The surface covered here is a mostly basic, partly greasy patch on the target, the bacterial ribosomal RNA small subunit methyltransferase A, an enzyme that methylates adenosines in 16S ribosomal RNA. The binder is a nanobody, a single antibody domain that reaches its target mainly through three loops, CDR1, CDR2 and CDR3.

Target: MSTAPSTGDQPPNADDLPRAKRSLGQNFLVDPNTIRAIIGALRASPGDRVFEIGPGRGALTEEMLGQGLEVSVLEKDRVLARYLADRHPQLRVIVGDAMQFAWEGIRGDWRVIGNLPYNVASPIIWDLVARTPAARRMVFTVQKEVAQRLCAAPGSRAYGALSVWVQTFAGVHYERTLGGNVFRPRPKVDSAVVSLDPAGRSLSQAQQEALGQVLRVCFQKRRKQLGSILKSVWSPELEAWLEAQGLDRRVRPEALSPEAFLELARLVGGKI

Starting binder: EVQLVESGGGLVQAGGSLRLSCVASGIDIEDDELAWYRQPPGNERDWVATINPDGTQYADSVKGRFTVSRDNAKNTLYLQMNSLEPEDTATYYCWDDRLMIWGQGTLVTVSS

Predicted starting complex, target first:
């Protein structure tokens, strides 16, 4: 016979939870249906390993543990980390900063999930995707504008350096928009859930630097024709490469695919 | 060369003020979302302040004491830091979110 739920089966009241440092920009998920939808986007099965970035008060953490997932968390706030470790002895808790974490340790059939603090989401995602080529799948909650940049196709308004960089390493999908009512405190802008399917692509540090530099140069100022942007390093090889694609020096960077940018970085890397 | 270069750090007494500058070269920061971060010695990098066309945002720990601003003609981002506390001791970095680029940092030390 089933037993009645104990008082411990209900989500903790926000007043019962440890205070988080507000300097970390935390907006905690509080809607159970949204929590389950985000976790569902991982497409994980019981026993699968999940690395959670910024567990906060444990909304995603507790649900994933309840589904039988093997959860490890990276939490910058030592008070929240201690709280989670005390409540969940099976949980692996690492105190650390996602912007400086050694992501290369995420190997094999790991999935990554995070309700990312909006003020640091872009730099975390930029760093993480280049360093986790072997991750199975990733799901993030970010500001809606950031999600649009991540998913943007060539030629679209939101397409830029972040779009090209992340899409070089992963397929990116816009999963859903989230209203502010699913968070505490309520964020000032809408949020979105995105999923990333890593392509398994590894770039050397030199290749990553070349790609990053090309993106910064190509997207830096008013959008201009590629020939103007790259005038000082223009070569017959570059012109032939464009011509092979039915393009010429008048093409604008926002029309180039992530694969085209990767090849462009090979052709001009180190020269700009 | 595309880069962000911070300056204006140094040693200051508690209660004092400093103004940090972040000069962009080789890039145009007009209308970008720009931010300041800081990394206390031996600790993790924390967000401090953001400026974009819609306005400014501040971490609670610096609200009312720090002001972020920009001068597009000088291609420069500023952080005015008033009423400094020892807990503000850190290396301060600027960040351009559109181009995904960090500056090299400038050290601020606030003595008791």
């Amino acid at each position: 016979m089933s037993t009645a739920p104990s008082t411990g089966d209900q989500p903790p009241n926000a007043d019962d939870l440890p205070r988080a440092k507000r300097s970390l920009g935390q907006n905690f998920l509080v809607d159970p249906n949204t929590i389950r939808a985000i976790i569902g986007a991982l497409r994980a099965s019981p026993g699968d390993r999940v690395f959670e970035i910024g567990p906060g008060r444990g909304a995603l953490t507790e649900e994933m543990l309840g589904q039988g997932l093997e959860v490890s968390v990276l939490e910058k706030d030592r008070v929240l980390a201690r709280y989670l470790a005390d409540r969940h002895p099976q949980l692996r808790v690492i105190v650390g900063d996602a912007m400086q974490f050694a992501w290369e340790g995420i190997r094999g059939d790991w999935r990554v999930i995070g309700n990312l603090p909006y003020n640091v989401a872009s730099p975390i995602i930029w760093d993480l995707v280049a360093r986790t080529p072997a991750a199975r799948r990733m799901v993030f909650t970010v500001q809606k504008e950031v999600a649009q940049r991540l998913c943007a196709a060539p030629g679209s308004r939101a397409y830029g350096a972040l779009s090209v960089w992340v899409q070089t390493f992963a397929g990116v999908h816009y999963e859903r928009t989230l209203g502010g009512n699913v968070f505490r405190p309520r964020p000032k802008v809408d949020s979105a859930v995105v999923s990333l399917d890593p392509a398994g692509r590894s770039l050397s540090q030199a290749q990553q630097e070349a790609l990053g530099q090309v993106l910064r140069v190509c997207f830096q100022k008013r959008r201009k024709q590629l020939g103007s942007i790259l005038k000082s390093v223009w070569s017959p090889e570059l012109e032939a490469w464009l011509e092979a694609q039915g393009l010429d020096r008048r093409v604008r960077p926002e029309a180039l695919s992530p694969e085209a940018f990767l090849e462009l970085a090979r052709l001009v890397g180190g020269k700009i | 060369e595309v880069q962000l270069v911070e300056s204006g750090g140094g040693l200051v007494q508690a209660g004092g003020s400093l103004r940090l500058s972040c000069v962009a070269s080789g890039i145009d920061i007009e209308d970008d979302e720009l931010a300041w971060y800081r990394q206390p010695p031996g600790n993790e990098r924390d967000w401090v302040a953001t400026i974009n066309p819609d306005g400014t945002q501040y971490a609670d720990s610096v609200k009312g004491r720090f002001t972020v601003s920009r001068d597009n003609a000088k291609n420069t981002l500023y952080l005015q830091m008033n009423s400094l506390e020892p807990e503000d001791t850190a290396t301060y970095y600027c960040w351009d979110d559109r181009l995904m680029i960090w500056g090299q940092g400038t050290l601020v030390t606030v003595s008791s």

Numbering simply counts along each chain shown. On the target, R216, F219, Q220 and K221 form a strip with positive charge and exposed backbone. Beside it, S122, P123, W126 and L162 make a greasier area, with R149 close by. K76, M99 and N119 lie towards the binder's framework, and E145 adds a negative charge near the edge.

The structures and the verdicts below both come from computation; nobody has measured how tightly these designs bind. Each design starts from the current lead, the best design so far, and replaces it only if the model prefers it.

## Design 1: L99G + M100Q

Problem: Two neighbouring CDR3 residues change together, one losing its side chain and the other becoming polar. What happens to the starting binder?

Solution: This design is much less likely to bind, by the model, so the start remains the current lead. Binder L99 packs on target R216, F219 and Q220, while M100 packs on S122, W126 and L162. With both mutations, the model settles on no reliable arrangement. Losing greasy surface at both positions probably hurts, but the pair cannot be divided into separate effects.

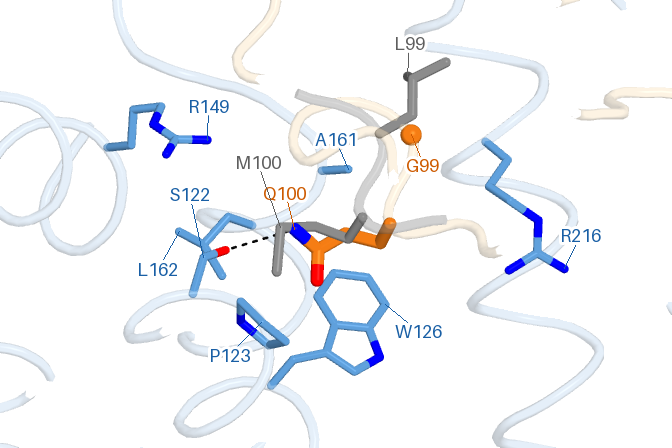
Binder L99G and M100Q near target S122, W126, L162 and R216, with old side chains gray, new ones orange and target residues blue. Dashes in these pictures mark polar contacts in a single prediction; the text counts only contacts that most of the models share.

## Design 2: R98F

Problem: In CDR3, a long, positively charged arginine becomes a flat, greasy phenylalanine. Does the binder tolerate the swap?

Solution: The mutation is predicted to be very harmful, and the current lead stays as it was. The side chain of binder R98 hydrogen-bonds to the backbone of target F219 and Q220. Phenylalanine has no polar group to replace those bonds, which is a likely reason that no dependable pose emerges.

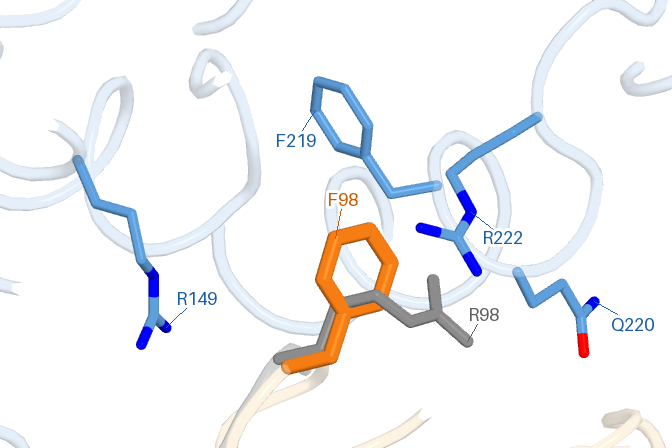
Binder R98F beside target R149, F219, Q220 and R222.

## Design 3: E30S + D97N

Problem: Two acidic residues become neutral and polar, one in CDR1 and one in CDR3. Is giving up two negative charges wise against a basic surface?

Solution: The calculation favors this design, and both mutations carry forward into the current lead. Binder D97 starts with a salt bridge to target R149 and a hydrogen bond to S122; N97 keeps only a backbone hydrogen bond to R149. Residue 30 has no steady contact before or after. The contacts therefore do not explain the gain, and neither mutation can claim it alone.

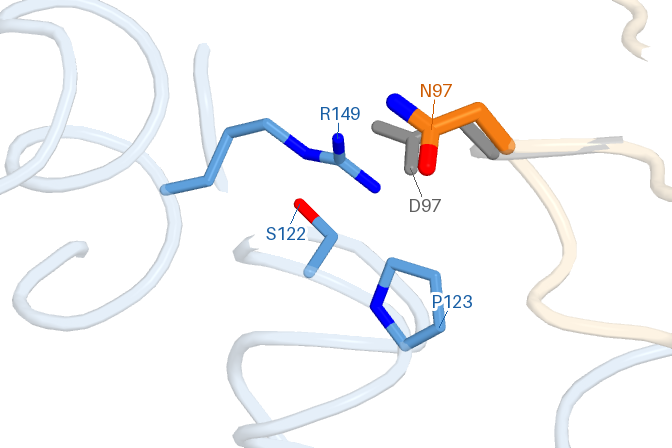
Binder D97N facing target S122, P123 and R149.

## Design 4: D54R

Problem: A CDR2 residue switches from negative to positive. Can one charge reversal matter at the edge of the interface?

Solution: It is predicted to be helpful, and R54 joins the current lead. Binder D54 has no steady partner, whereas R54 lightly touches target E145. Opposite charges attract, so the new arginine probably suits this acidic spot better than the aspartate did.

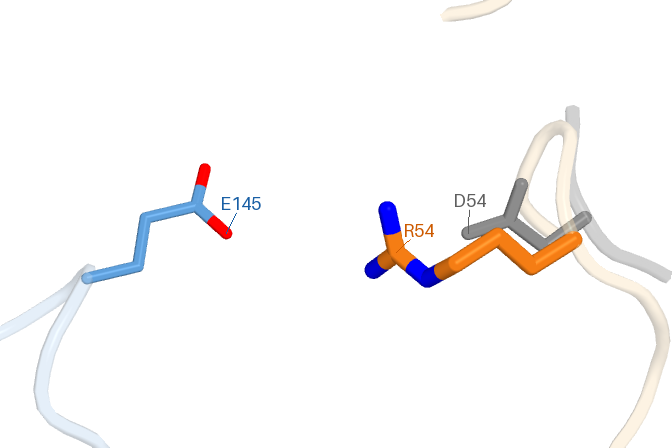
Binder D54R and target E145.

## Design 5: I27N + I101L

Problem: A greasy CDR1 residue becomes polar, while a CDR3 isoleucine becomes leucine, its equal in size. Does the pair improve the binder?

Solution: Yes, the pair is more likely to bind, by the model, and becomes the current lead. Binder I27 only grazes target R216, but the side chain of N27 hydrogen-bonds to the backbone of R216 and F219. L101 packs on R216, as I101 did. The new polar contacts may well help, although this design does not separate the two mutations.

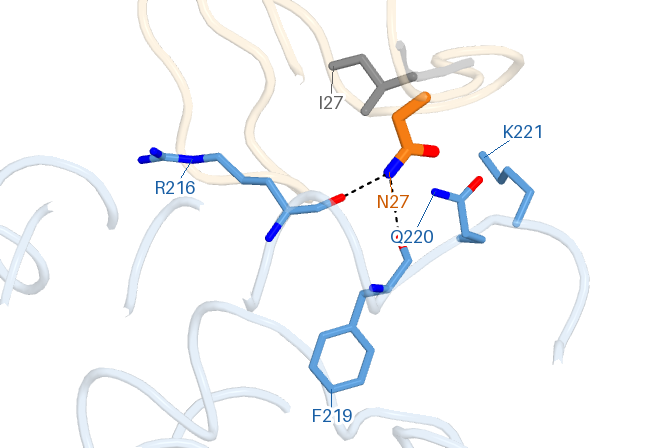
Binder I27N near target R216, F219, Q220 and K221.

## Design 6: L101I

Problem: The CDR3 leucine returns to isoleucine while N27 stays. Are these two greasy residues interchangeable here?

Solution: Not according to the calculation, which disfavors the mutation; L101 stays in the current lead. Both side chains pack on target R216, but with I101 the neighbouring L99 loses its backbone hydrogen bond to R216. Size and greasiness are matched, so the different shape of isoleucine may be what disturbs the loop. Tested alone, this change suggests that leucine contributes to the current lead.

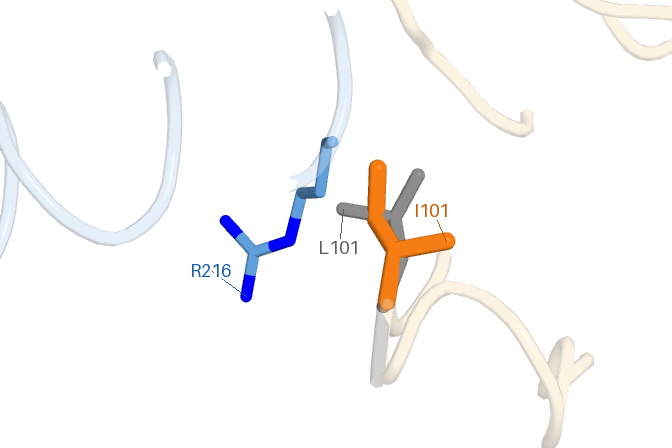
Binder L101I against target R216.

## Design 7: D31T + L99K

Problem: CDR1 loses a negative charge and CDR3 gains a positive one. How does the basic strip of the target receive this?

Solution: The design is strongly disfavored by the calculation, and the current lead is unchanged. Binder D31 lightly touches target K221, and L99 packs on R216. The variant has no trustworthy pose. Both mutations make the binder more positive opposite positive residues, so repulsion is a reasonable suspect, with the blame unassigned between them.

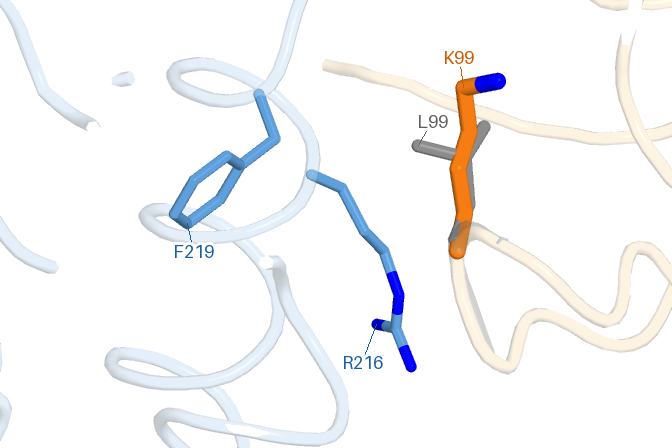
Binder L99K laid onto the earlier design's pose, near target R216 and F219.

## Design 8: D31Y + D32E

Problem: Two adjacent CDR1 aspartates change, one to a large aromatic residue and the other to a longer acid. Does keeping one negative charge suffice?

Solution: By the model, this version is far less likely to bind, and it is set aside. Binder D32 forms a salt bridge with target K221; E32 pairs with R222 instead. Y31 makes no steady contact, and R98 no longer packs on K221. The loss of charge at 31 may contribute, but the two mutations remain entangled.

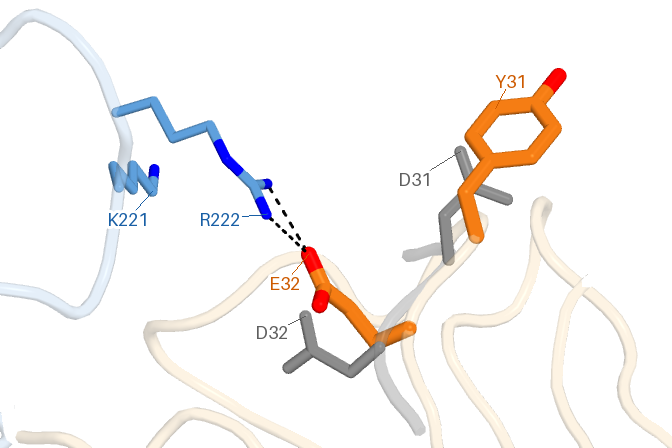
Binder D31Y and D32E near target K221 and R222.

## Design 9: S30P + N97D

Problem: CDR1 receives a proline, and CDR3 regains its original aspartate. Does restoring that acid help the binder?

Solution: The combination is predicted to be harmful, so S30 and N97 stay. Binder D97 does recover its salt bridge with target R149 and its hydrogen bond to S122. Meanwhile, the backbone hydrogen bond from residue 30 to K221 disappears, as does the salt bridge from D32 to K221. Those losses may outweigh the gains, though the pair does not show which mutation matters more.

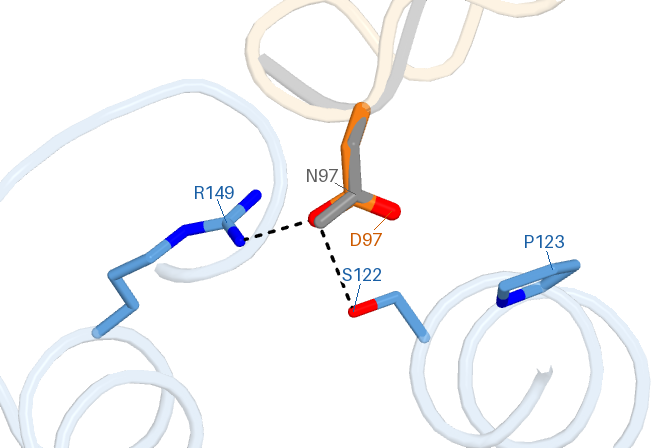
Binder N97D facing target S122, P123 and R149.

## Design 10: S30V

Problem: Only the small polar serine in CDR1 changes, this time to greasy valine. Is this position forgiving?

Solution: The calculation disfavors V30, and the current lead holds. Binder S30 makes a backbone hydrogen bond to target K221, which V30 lacks. The D32 salt bridge to K221 is lost too, while R98 gains a hydrogen bond to the backbone of Q220. Weaker contact with K221 is a plausible cause, and here a single mutation is responsible.

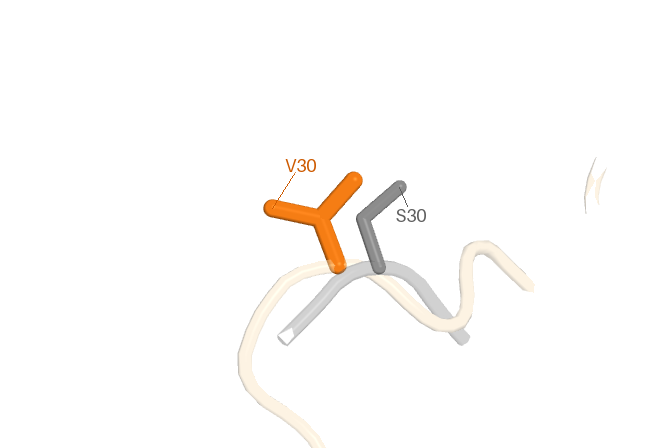
Binder S30V, with no target residue close enough to be drawn.

## Design 11: N27I + R98Y

Problem: CDR1 returns to isoleucine, and the CDR3 arginine becomes tyrosine, which is aromatic but still has a polar group. Is that enough?

Solution: This design is predicted to be very harmful and is not adopted. Binder N27 and R98 both use their side chains to hydrogen-bond to target backbone, N27 at R216 and F219, R98 at F219. I27 packs on Q220 instead, and Y98 packs on K221 without restoring the lost side-chain bond. Losing polar contacts at both places probably counts against it.

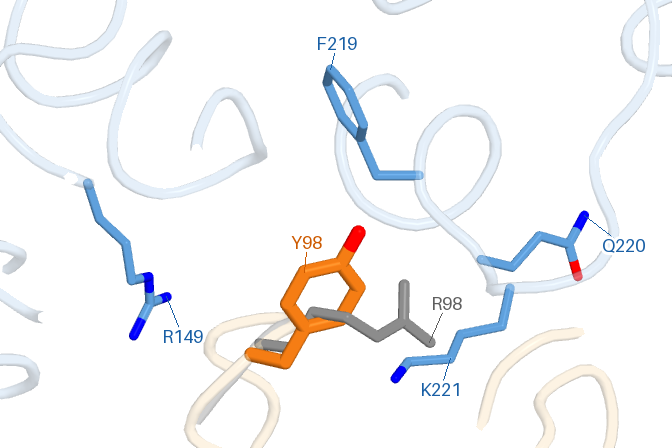
Binder R98Y near target R149, F219, Q220 and K221.

## Design 12: N27L + M100E

Problem: A polar CDR1 residue turns greasy, while a greasy CDR3 residue turns acidic. Can the interface absorb both?

Solution: It is much less likely to do so, by the model, and the current lead stands. Binder M100 packs on target S122, W126 and L162, and N27 hydrogen-bonds to backbone at R216 and F219. No convincing pose is found for the variant. A charged glutamate is a poor match for a greasy area, but L27 may share the blame.

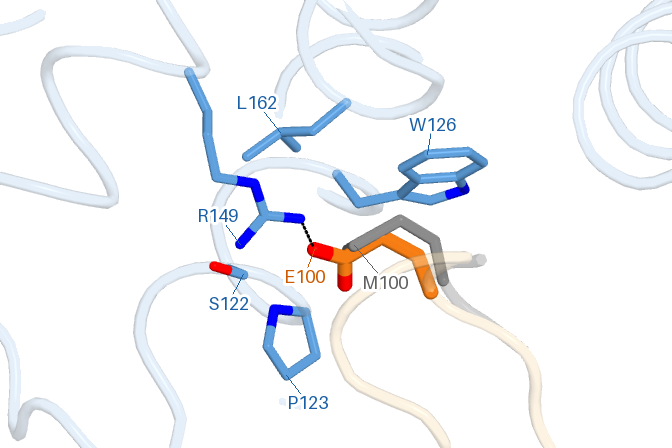
Binder M100E near target S122, P123, W126, R149 and L162.

## Design 13: D28I + L99F

Problem: CDR1 trades an acid for a greasy residue, and CDR3 trades leucine for a larger aromatic one. Does extra greasy surface pay?

Solution: Here the calculation is strongly against it, and neither mutation is kept. Binder D28 packs on target K221, and L99 packs on R216, but the variant yields no firm pose. Removing a negative charge near K221 and enlarging residue 99 are both possible causes, and the model gives no way to tell them apart.

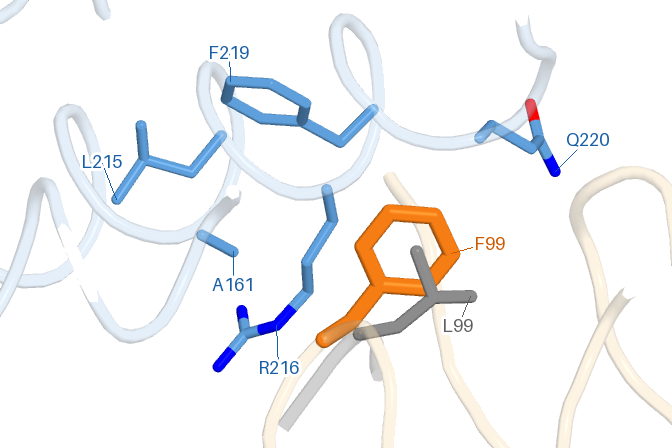
Binder L99F near target A161, L215, R216, F219 and Q220.

## Design 14: S30T + L101G

Problem: Serine gains a little bulk in CDR1, while leucine loses its whole side chain in CDR3. Can the loops cope?

Solution: The pair is predicted to be very harmful, leaving the current lead in place. Binder L101 packs on target R216, and glycine has no side chain with which to do so. That loss is a likely contributor to the missing stable pose, but T30 is not cleared by this test.

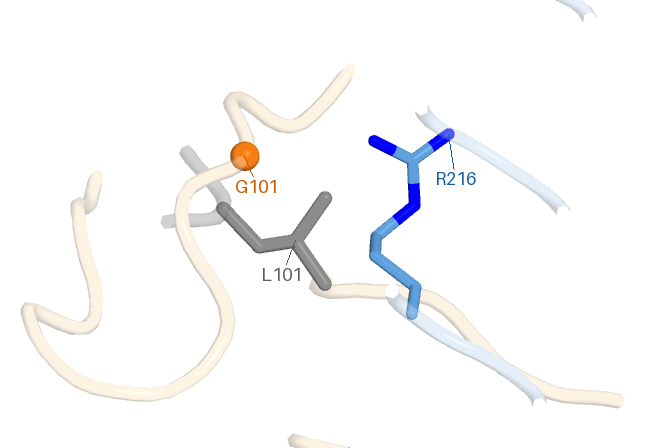
Binder L101G beside target R216.

## Design 15: D31S

Problem: A single CDR1 aspartate becomes a small, neutral serine. How much can one peripheral charge matter?

Solution: A great deal, by the model: the variant is far less likely to bind and is dropped. Binder D31 only brushes target K221, yet with S31 the D32 salt bridge to K221 and the packing of R98 on K221 also vanish. Losing a negative charge opposite a lysine probably weakens this whole corner.

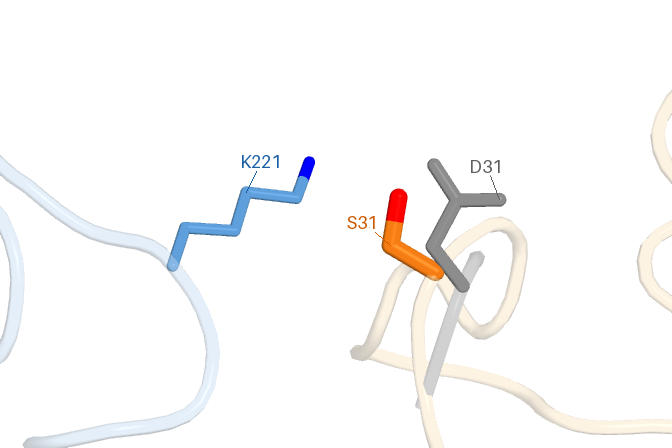
Binder D31S and target K221.

## Design 16: L101Y

Problem: The CDR3 leucine becomes a bulky aromatic tyrosine. Does a larger surface improve its contact?

Solution: No, the mutation is disfavored by the calculation, and L101 stays. Binder Y101 still packs on target R216, but the backbone hydrogen bonds from L99 and M100 to R216 are gone. The extra size probably disturbs the neighbouring loop.

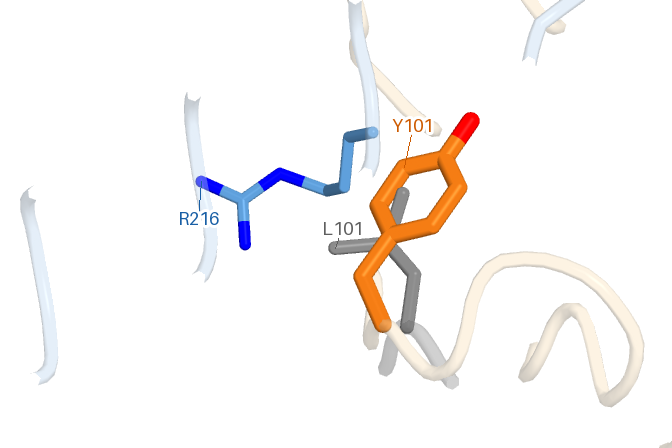
Binder L101Y against target R216.

## What this target wants from a binder

The overall best is the design reached with I27N + I101L, which also carries E30S, D97N and D54R. It is predicted to be far better than the start.

Final binder: EVQLVESGGGLVQAGGSLRLSCVASGNDISDDELAWYRQPPGNERDWVATINPRGTQYADSVKGRFTVSRDNAKNTLYLQMNSLEPEDTATYYCWDNRLMLWGQGTLVTVSS

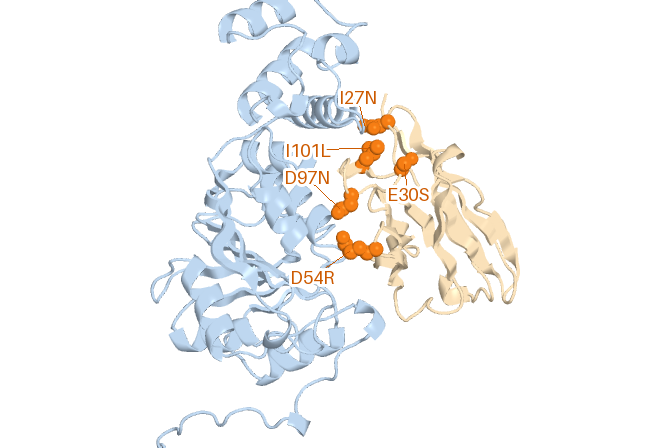
The whole final complex, with the target pale blue, the binder pale orange and the side chains that differ from the start shown as orange spheres.

The predictions favor a binder whose CDR1 is acidic and polar where it meets target K221. D31 is the clearest case: every replacement tried is strongly disfavored, including serine alone. D32 supplies a salt bridge, though its only test came alongside a change at 31. Position 30 favors serine over valine, while proline and threonine were tried only in pairs. N27 reaches the target's backbone, but its benefit is never isolated.

In CDR3, R98 should stay: phenylalanine fails alone, and tyrosine fails in a pair. L101 calls for leucine itself, since isoleucine and tyrosine both do worse alone despite still packing on R216. L99 and M100 appear to need their medium-sized greasy side chains, but all their replacements were tested in combinations, so that advice is less certain. At 97, asparagine belongs to the favored design even though aspartate makes more contacts, a reminder that counting contacts can mislead. In CDR2, a positive residue at 54 suits target E145.

What the predictions warn against is removing acids near K221, putting charge or polarity into the greasy area around W126 and L162, and reshaping the tip of CDR3. Framework residues such as Y37, D46 and W47 also touch the target in the model, but they were never varied, so their importance remains open.